# Editing a nanobody against an RNA-binding protein from Thermoprotei

The target, an RNA-binding protein from Thermoprotei (possibly one domain of it): MRIHQEEGIQTQRCGETSKEKITEKIHGRADVNIGKKGVTQEVVDEIKKRLEKEGLLKIKINKNIYVQEGISIDEFARILAQKTDSEVIDIRGRTIIIAKRK

The starting nanobody, numbered sequentially along its chain: QVQLVESGGGLVQAGGSLRLSCAASRRISSFFAMAWFRQAPGKEREFVAKIIISSDTTTYGDSVKGRFTISRDKGKNTVYLQMDSLKPEDTAVYYCAATNEIRGPPRPEYMQYWGQGTQVTVSS

Computed backbone of the complex, before any changes:
Amino acid sequence: MRIHQEEGIQTQRCGETSKEKITEKIHGRADVNIGKKGVTQEVVDEIKKRLEKEGLLKIKINKNIYVQEGISIDEFARILAQKTDSEVIDIRGRTIIIAKRK
Amino acid sequence: QVQLVESGGGLVQAGGSLRLSCAASRRISSFFAMAWFRQAPGKEREFVAKIIISSDTTTYGDSVKGRFTISRDKGKNTVYLQMDSLKPEDTAVYYCAATNEIRGPPRPEYMQYWGQGTQVTVSS
């Protein structure tokens, strides 16, 4: 009878964690806050850098930025994703979740 | 290096129309927005109109809303300002501007690139 030593069962699945990670981001604190200064080049560069490291970011936005531009949060999110080479995952209130493109 | 060149300015009678053009030296799809501002002698530079390049969403200053139309030609790197029902108070140097930043209010200090300006004079 062969004995297999169990070193601890790994049940984590990389593909499955995308939905779990999104749920955790929805309920967690924002990773980046876009304040009164809006989306400067520095903000774009910061987001791109963190997406490379973390893959998924929650961004909270001062609504005056997109309201005063005359666009919706949906349009703002699409534009931000284009600038950061990312994909919009979720939009709730004044928050956006974006993911690194694969 | 970005260059913006306005054209189409001139002298026109009150009630008349004029169309301004702004040619960019590179693809305007690389900008977030392009805009027109104007400055009359002794006054601060005033917002006229803005177009968000990705969506063609437009906004206007209160004094020109309903009379001016900003637009662009997707086949060209050009933005236009159609000015109808012109009034003497529209007399100013008109400037084309562009930016990659999303700053909210359409203020001159938020624009990254400027043209040289073109004179529009509306006679009574």
């Amino acid at each position: 009878m062969r004995i297999h030593q169990e070193e601890g069962i790994q049940t984590q699945r990389c593909g499955e964690t995308s939905k779990e990670k999104i749920t955790e981001k929805i309920h967690g604190r924002a990773d980046v806050n876009i304040g009164k200064k809006g989306v400067t080049q520095e903000v774009v560069d910061e987001i791109k850098k963190r997406l490379e490291k973390e893959g998924l970011l929650k961004i909270k936005i001062n609504k005056n930025i997109y309201v005063q531009e005359g666009i919706s949060i949906d349009e703002f999110a699409r534009i931000l994703a284009q600038k950061t080479d990312s994909e919009v995952i979720d939009i709730r209130g004044r928050t956006i979740i974006i993911a690194k493109r694969k | 290096q970005v260059q913006l060149v306005e054209s189409g300015g001139g002298l026109v009678q009150a009630g008349g129309s004029l169309r301004l053009s702004c040619a960019a030296s590179r693809r305007i799809s690389s900008f977030f927005a392009m805009a027109w501002f104007r400055q009359a002698p002794g006054k601060e530079r005033e917002f006229v109109a803005k177009i968000i390049i990705s969506s063609d969403t437009t906004t206007y200053g209160d004094s020109v809303k309903g009379r001016f139309t900003i637009s662009r030609d997707k086949g060209k790197n050009t933005v236009y300002l159609q000015m109808d029902s012109l009034k003497p108070e529209d007399t100013a140097v008109y400037y084309c501007a562009a930016t990659n930043e999303i700053r909210g209010p359409p203020r001159p200090e938020y624009m990254q690139y400027w043209g040289q300006g073109t004179q529009v004079t509306v006679s009574s």

All structures and binding outcomes here are computed predictions, with no experiment behind them.

## 1. S29D

Does S29D, in the binder's CDR1, leave binding intact? Yes, and it is predicted to improve it. Neither the old serine nor the new aspartate keeps a steady contact with the target, so the contacts do not explain the gain. The added negative charge might act at a distance or influence the loop's shape. This variant becomes the template, the best design so far, on which further edits are made.

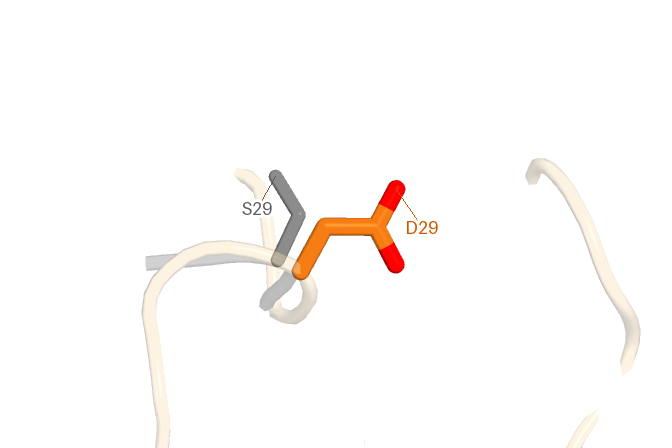
S29D, with no target residue near enough to draw; close-ups show the old side chain in gray, the new one in orange and target residues in blue. Here and below, any dashes link polar atoms that lie close in one sampled model; a bond that most other predictions lack is treated as absent in the text.

## 2. I52V

Is the I52V variant, edited in CDR2, predicted to improve on the template? No, the two are roughly equal. The isoleucine rests against the target's E69, whereas valine, one carbon smaller, rests against the target's I71. The binder's K50 adds packing and a backbone hydrogen bond with that same E69, and the binder's S54 gains a hydrogen bond to the target's R78. The extra contacts bring no net benefit, and I52 stays.

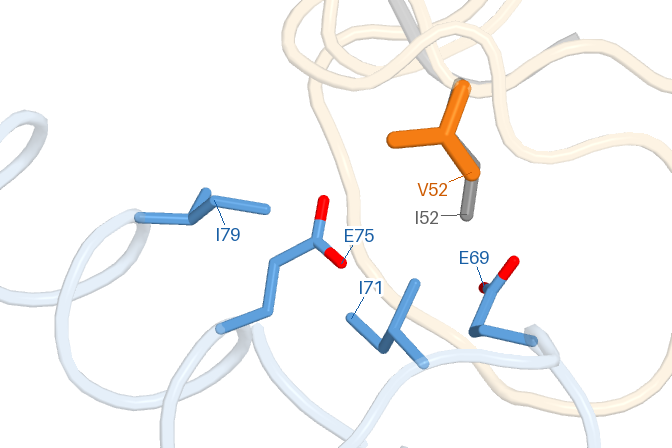
I52V with the target's E69, I71, E75 and I79.

## 3. F32I

Does F32I, in CDR1, give the target a stronger partner? No, it is predicted to give a weaker one. The phenylalanine lies against the target's E69 and I79, while isoleucine keeps I79 but trades E69 for K83. The binder's N100 and I102 both lose their contacts with that lysine, and a few new contacts elsewhere do not compensate. A branched side chain probably cannot span the surface that the flat ring covers. The template keeps F32.

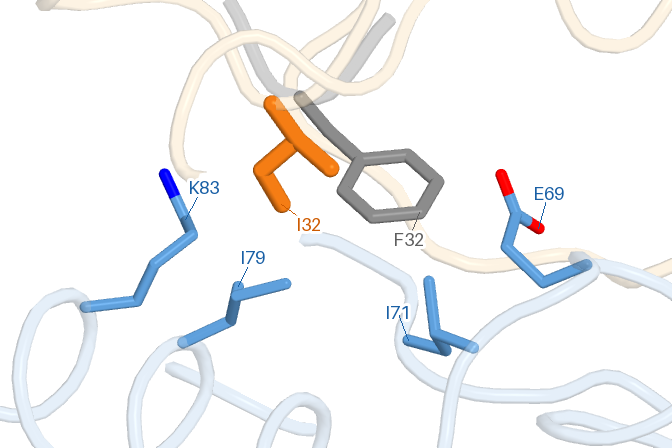
F32I beside E69, I71, I79 and K83 of the target.

## 4. P105Y

Does P105Y, in CDR3, help or harm binding? Neither, really, according to the prediction. Proline sits against the target's Q68, and tyrosine does the same while adding a hydrogen bond to it through the binder's backbone. Replacing proline frees a backbone NH and here adds a large ring, but neither appears to bring a net advantage. The template is unchanged.

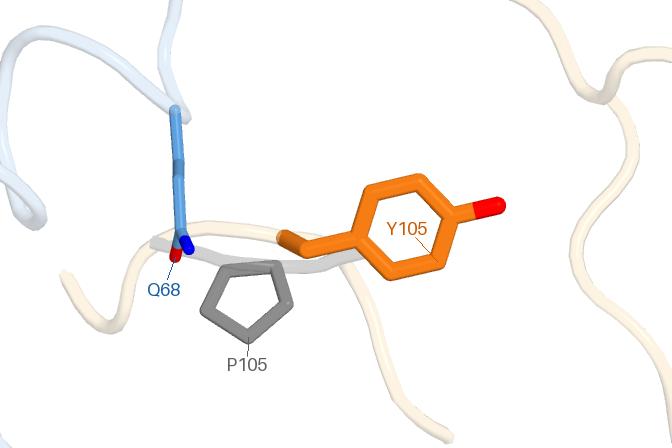
P105Y next to the target's Q68.

## 5. E101D

Does binding survive E101D in CDR3? Yes, it is predicted to be essentially untouched. The glutamate leans on the target's T40 and forms a hydrogen bond to the backbone of the target's Q41. The shorter aspartate keeps the charge and the T40 contact but loses that bond, and the binder's I52 slips off the target's E69. Both lost contacts seem dispensable, but with nothing gained, E101 remains.

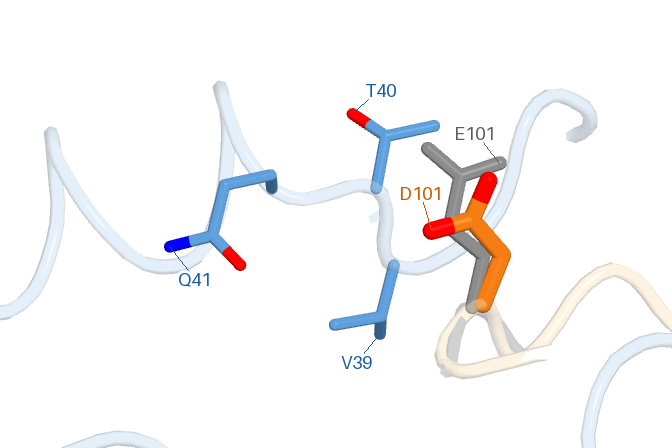
E101D with target residues V39, T40 and Q41.

## 6. F32L

Is the F32L variant expected to be an improvement on the template? No, it is a large step backward. The phenylalanine bridges the target's E69 and I79, but with leucine the complex cannot be modelled with confidence, so there are no new contacts to read. Since leucine is also hydrophobic, the result suggests that this CDR1 position needs the ring's size or flatness as well. The edit is dropped.

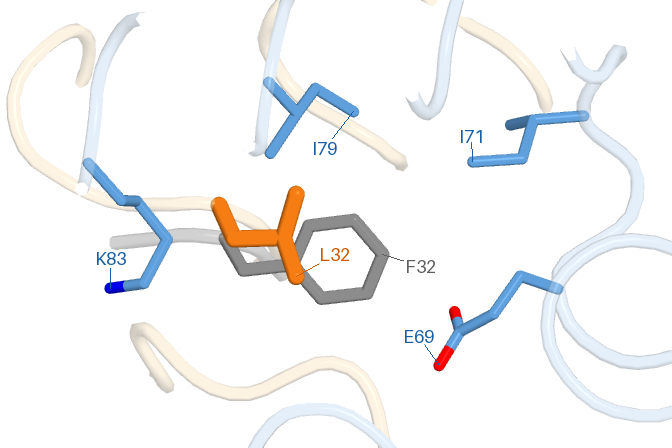
F32L shown with the target's E69, I71, I79 and K83.

## 7. F32D

Would F32D offer the target a stronger partner? No, a far weaker one is predicted. Aspartate forms a salt bridge with the target's K83 but gives up the ring's contacts with the target's E69 and I79. The binder's I102 also loses touch with K83. An exposed charge pair is probably poor payment for lost nonpolar packing, especially with the acidic E69 nearby. F32 is retained.

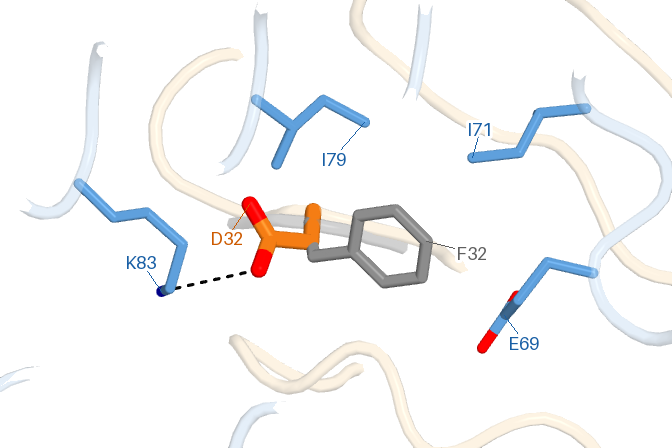
F32D among the target's E69, I71, I79 and K83.

## 8. I102L

Is I102L, in CDR3, a help or a harm? It is predicted to harm binding severely. The isoleucine nestles among the target's V39, E69, F76 and K83, and its backbone forms a hydrogen bond with that of V39. The leucine variant yields no reliable bound arrangement. The two side chains have the same atoms and differ in where they branch, which suggests a site that is particular about shape. The template keeps I102.

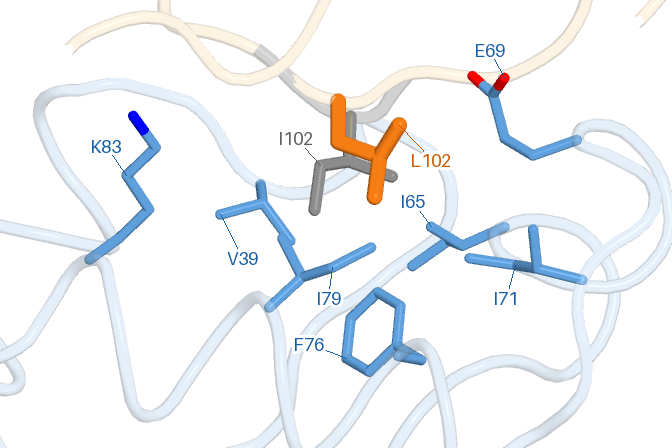
I102L with the target's V39, I65, E69, I71, F76, I79 and K83.

## 9. P105K

Does P105K leave binding intact? Yes, and the prediction is that it improves it. Lysine lies against the target's Q68 just as proline does, with no new salt bridge, so the contacts leave the gain unexplained. Removing proline seems insufficient, since tyrosine makes no difference here. Lysine's flexibility or its positive charge, near the target's acidic E69, may contribute. The template now carries S29D/P105K.

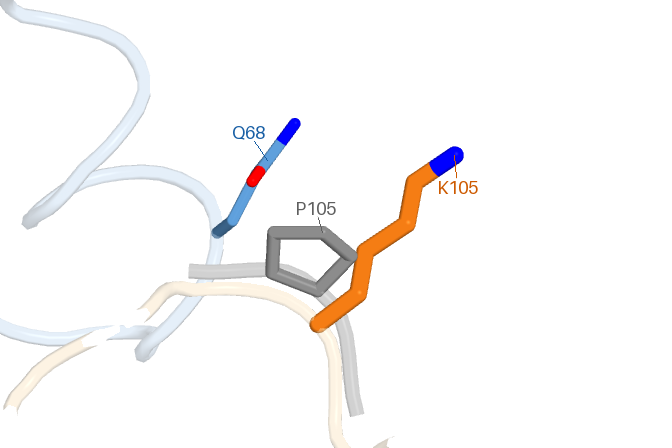
P105K alongside Q68 of the target.

## 10. I52V

With K105 in place, is I52V predicted to be an improvement? No, it is again about level with the template. The side chain once more exchanges the target's E69 for the target's I71, and this time the binder's F32 touches I71 too. The position seems to accept either branched hydrophobic residue, each finding a neighbour to lean on. I52 stays.

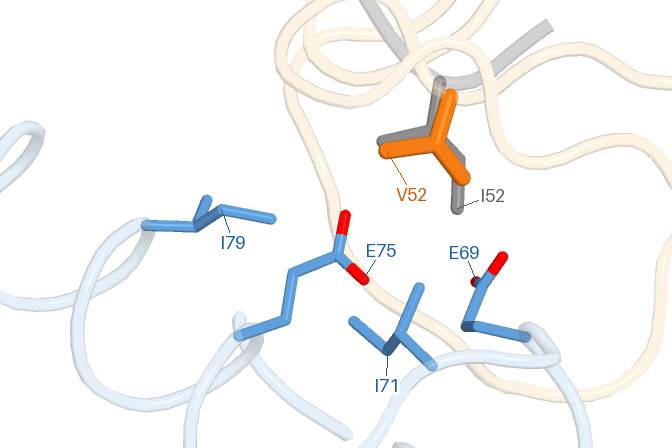
I52V near target residues E69, I71, E75 and I79.

## 11. T99S

Does T99S, in CDR3, make a stronger partner for the target? No, it is modelled as an equivalent one. Serine keeps threonine's hydroxyl and sheds its methyl group, and neither residue holds a lasting contact with the target. The binder's K105 loses its contact with the target's Q68 at no evident cost, another hint that this contact is not the source of lysine's benefit. T99 is kept.

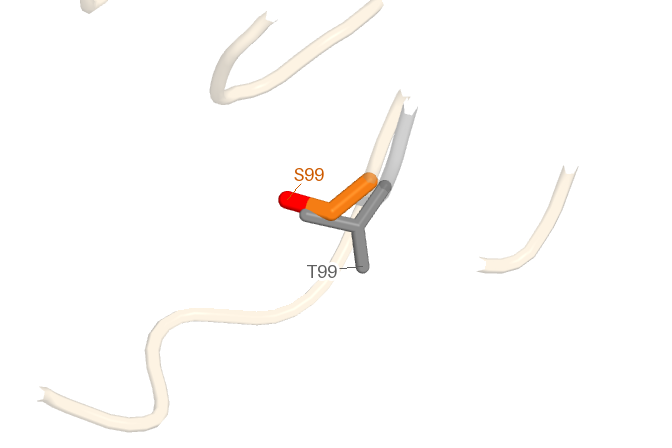
T99S, with no target residue close enough to be drawn.

## 12. K50R

Does K50R, in CDR2, help binding or harm it? It harms predicted binding, and by a wide margin. The lysine forms a salt bridge with the target's E69. Arginine preserves the bridge and adds both packing against E69 and a hydrogen bond to its backbone, so the contacts do not account for the loss. Perhaps the bulkier guanidinium group fits poorly beside a residue that several other parts of the binder also touch. K50 remains in the template.

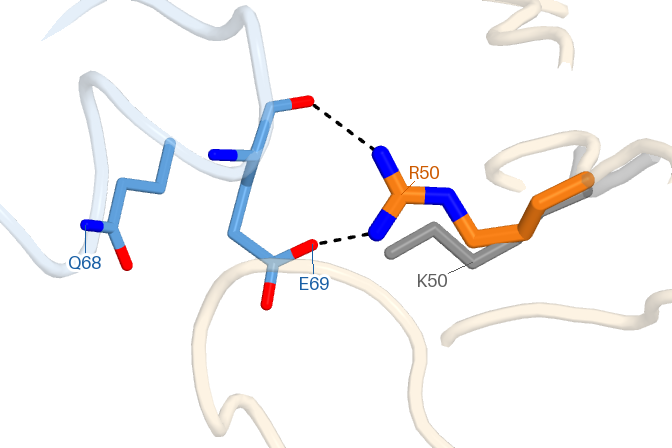
K50R with the target's Q68 and E69.

## 13. I102T

Is binding preserved after I102T? No, it is predicted to be badly impaired. Isoleucine fills the space among the target's V39, E69, F76 and K83, whereas the threonine variant cannot be placed on the target with any confidence. Threonine branches at the same carbon but is smaller and carries a hydroxyl. Taken with the leucine result, this suggests that the site needs nonpolar bulk and isoleucine's shape together. The edit is set aside.

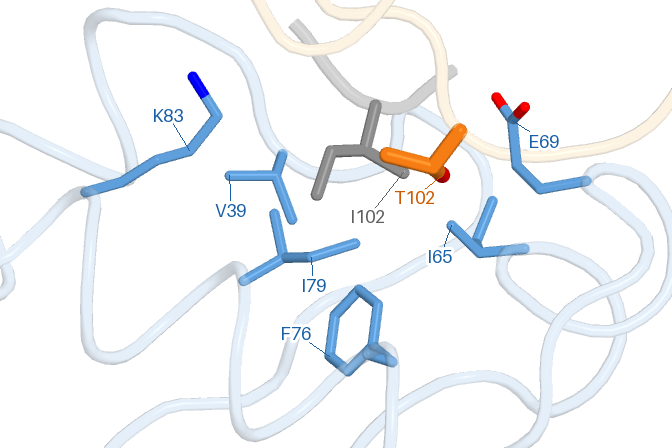
I102T overlaid on the template's pose, with the target's V39, I65, E69, F76, I79 and K83.

## 14. S55T

Is the S55T variant, edited in CDR2, predicted to surpass the template? Yes, it is an improvement. The serine only grazes the target's I71 and E75, while threonine settles against E75. Its extra methyl group plausibly closes a small gap beside the glutamate's carbon chain, without sacrificing the hydroxyl. The edit is carried forward, making the template S29D/S55T/P105K.

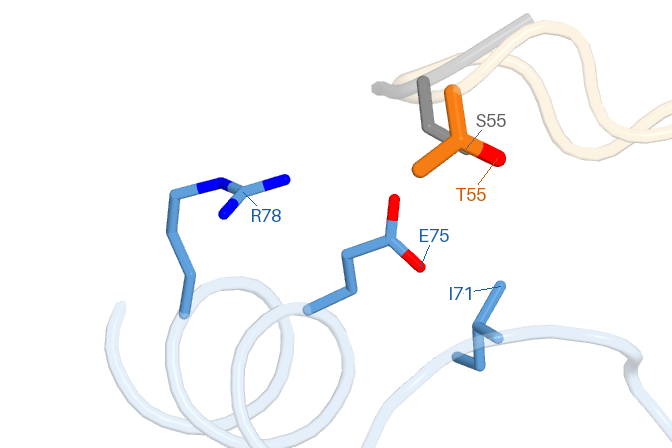
S55T beside the target's I71, E75 and R78.

## 15. T57I

Does T57I, also in CDR2, give the target a stronger partner? No, the prediction is a weaker one. Threonine sits against the target's G70, but isoleucine makes only glancing contact with the target's E69, G70, I71 and E75. The binder's T55 loses its packing against E75 as well. The larger, wholly nonpolar side chain may keep the loop from seating closely. T57 stays.

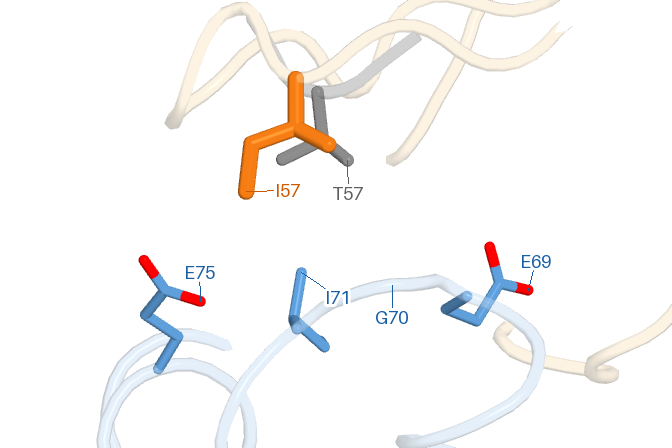
T57I with E69, G70, I71 and E75 of the target.

## 16. F32V

Does F32V help or harm? It is expected to do great harm to binding. Like isoleucine at this position, valine touches the target's I79 and K83 and lacks the ring's contact with the target's E69. The binder's I52 loses E69 too, while the binder's N100 and I102 lose K83, though I102 picks up I79. A small side chain here appears to unsettle contacts in the other two CDRs. The template keeps its phenylalanine.

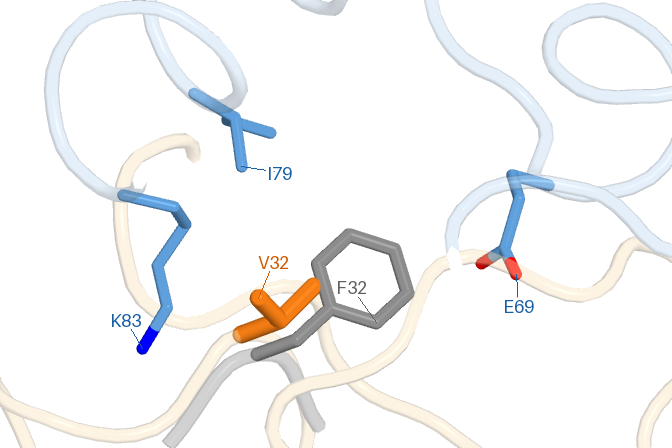
F32V with the target's E69, I79 and K83.

## 17. I102L

On the template carrying T55 and K105, does I102L leave binding intact? No, predicted binding again suffers heavily. This time contacts can be read: leucine keeps the backbone bond to the target's V39 and still touches V39, E69 and F76, but loses the target's K83. The binder's F32 shifts from E69 toward V39 and K83, and the backbone bond to K83 passes from the binder's N100 to its S30. Moving one branch seems enough to disturb the surrounding fit, and I102 is retained.

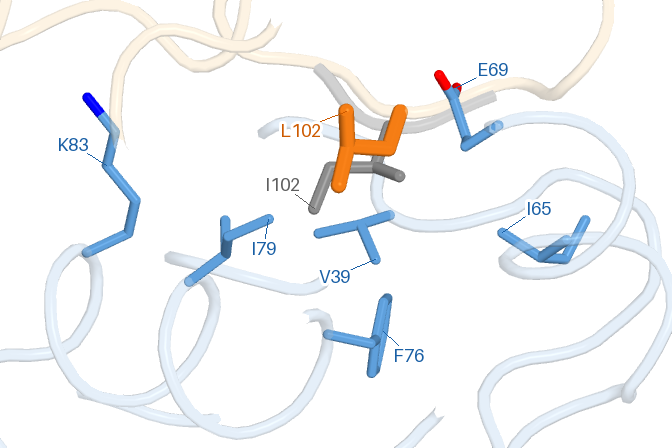
I102L among target residues V39, I65, E69, F76, I79 and K83.

## 18. F32D

Is F32D predicted to be an improvement on the present template? No, it is once again a long step backward. Aspartate lies against the target's K83 and forms a salt bridge with it, but the ring's contacts with the target's E69 and I79 are gone, and the binder's I102 loses K83. As with the other replacements at this position, the likeliest cause is the missing aromatic surface. The template is unchanged.

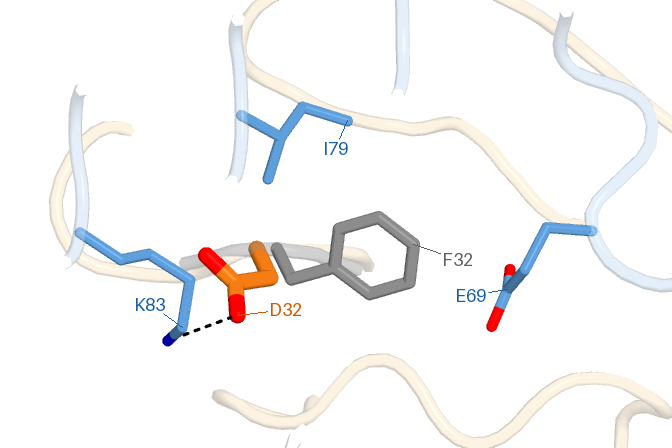
F32D next to the target's E69, I79 and K83.

## What this target wants from a binder

The best design overall is S29D/S55T/P105K, which has a confidently modelled interface and is predicted to bind far better than the starting nanobody.

Its sequence: QVQLVESGGGLVQAGGSLRLSCAASRRIDSFFAMAWFRQAPGKEREFVAKIIISTDTTTYGDSVKGRFTISRDKGKNTVYLQMDSLKPEDTAVYYCAATNEIRGKPRPEYMQYWGQGTQVTVSS

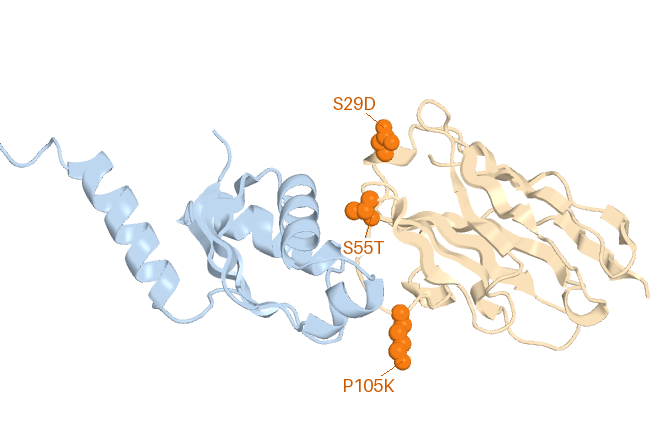
The whole final complex, with the target in pale blue, the binder in pale orange and the side chains that differ from the start as orange spheres.

The predictions favor keeping a core of three binder residues, all touching the target's E69. F32 supplies an aromatic ring that also reaches the target's I79. I102 supplies a closely fitting hydrophobic side chain among the target's V39, F76 and K83. K50 supplies the salt bridge, for which lysine is strongly preferred to arginine. Around them, the binder's N100, I102 and G104 use their backbones to form hydrogen bonds with the target's K83, V39 and E69, respectively. The binder's R103 lies against the target's K37 and T40, though no edit tests its importance.

The predicted gains lie outside that core. On the binder, they favor threonine at 55 against the target's E75, lysine at 105 beside the target's Q68, and aspartate at 29, with the last two unexplained by direct contacts. Threonine is preferred to isoleucine at 57, while binder positions 52, 99 and 101 each tolerate a slightly smaller relative.

The predictions argue against trading the binder's F32 for an aliphatic or acidic residue, and against reshaping I102 or making it polar. They also caution against trusting an edit because it looks conservative or adds a bond: K50R does both, and its predicted binding is far worse.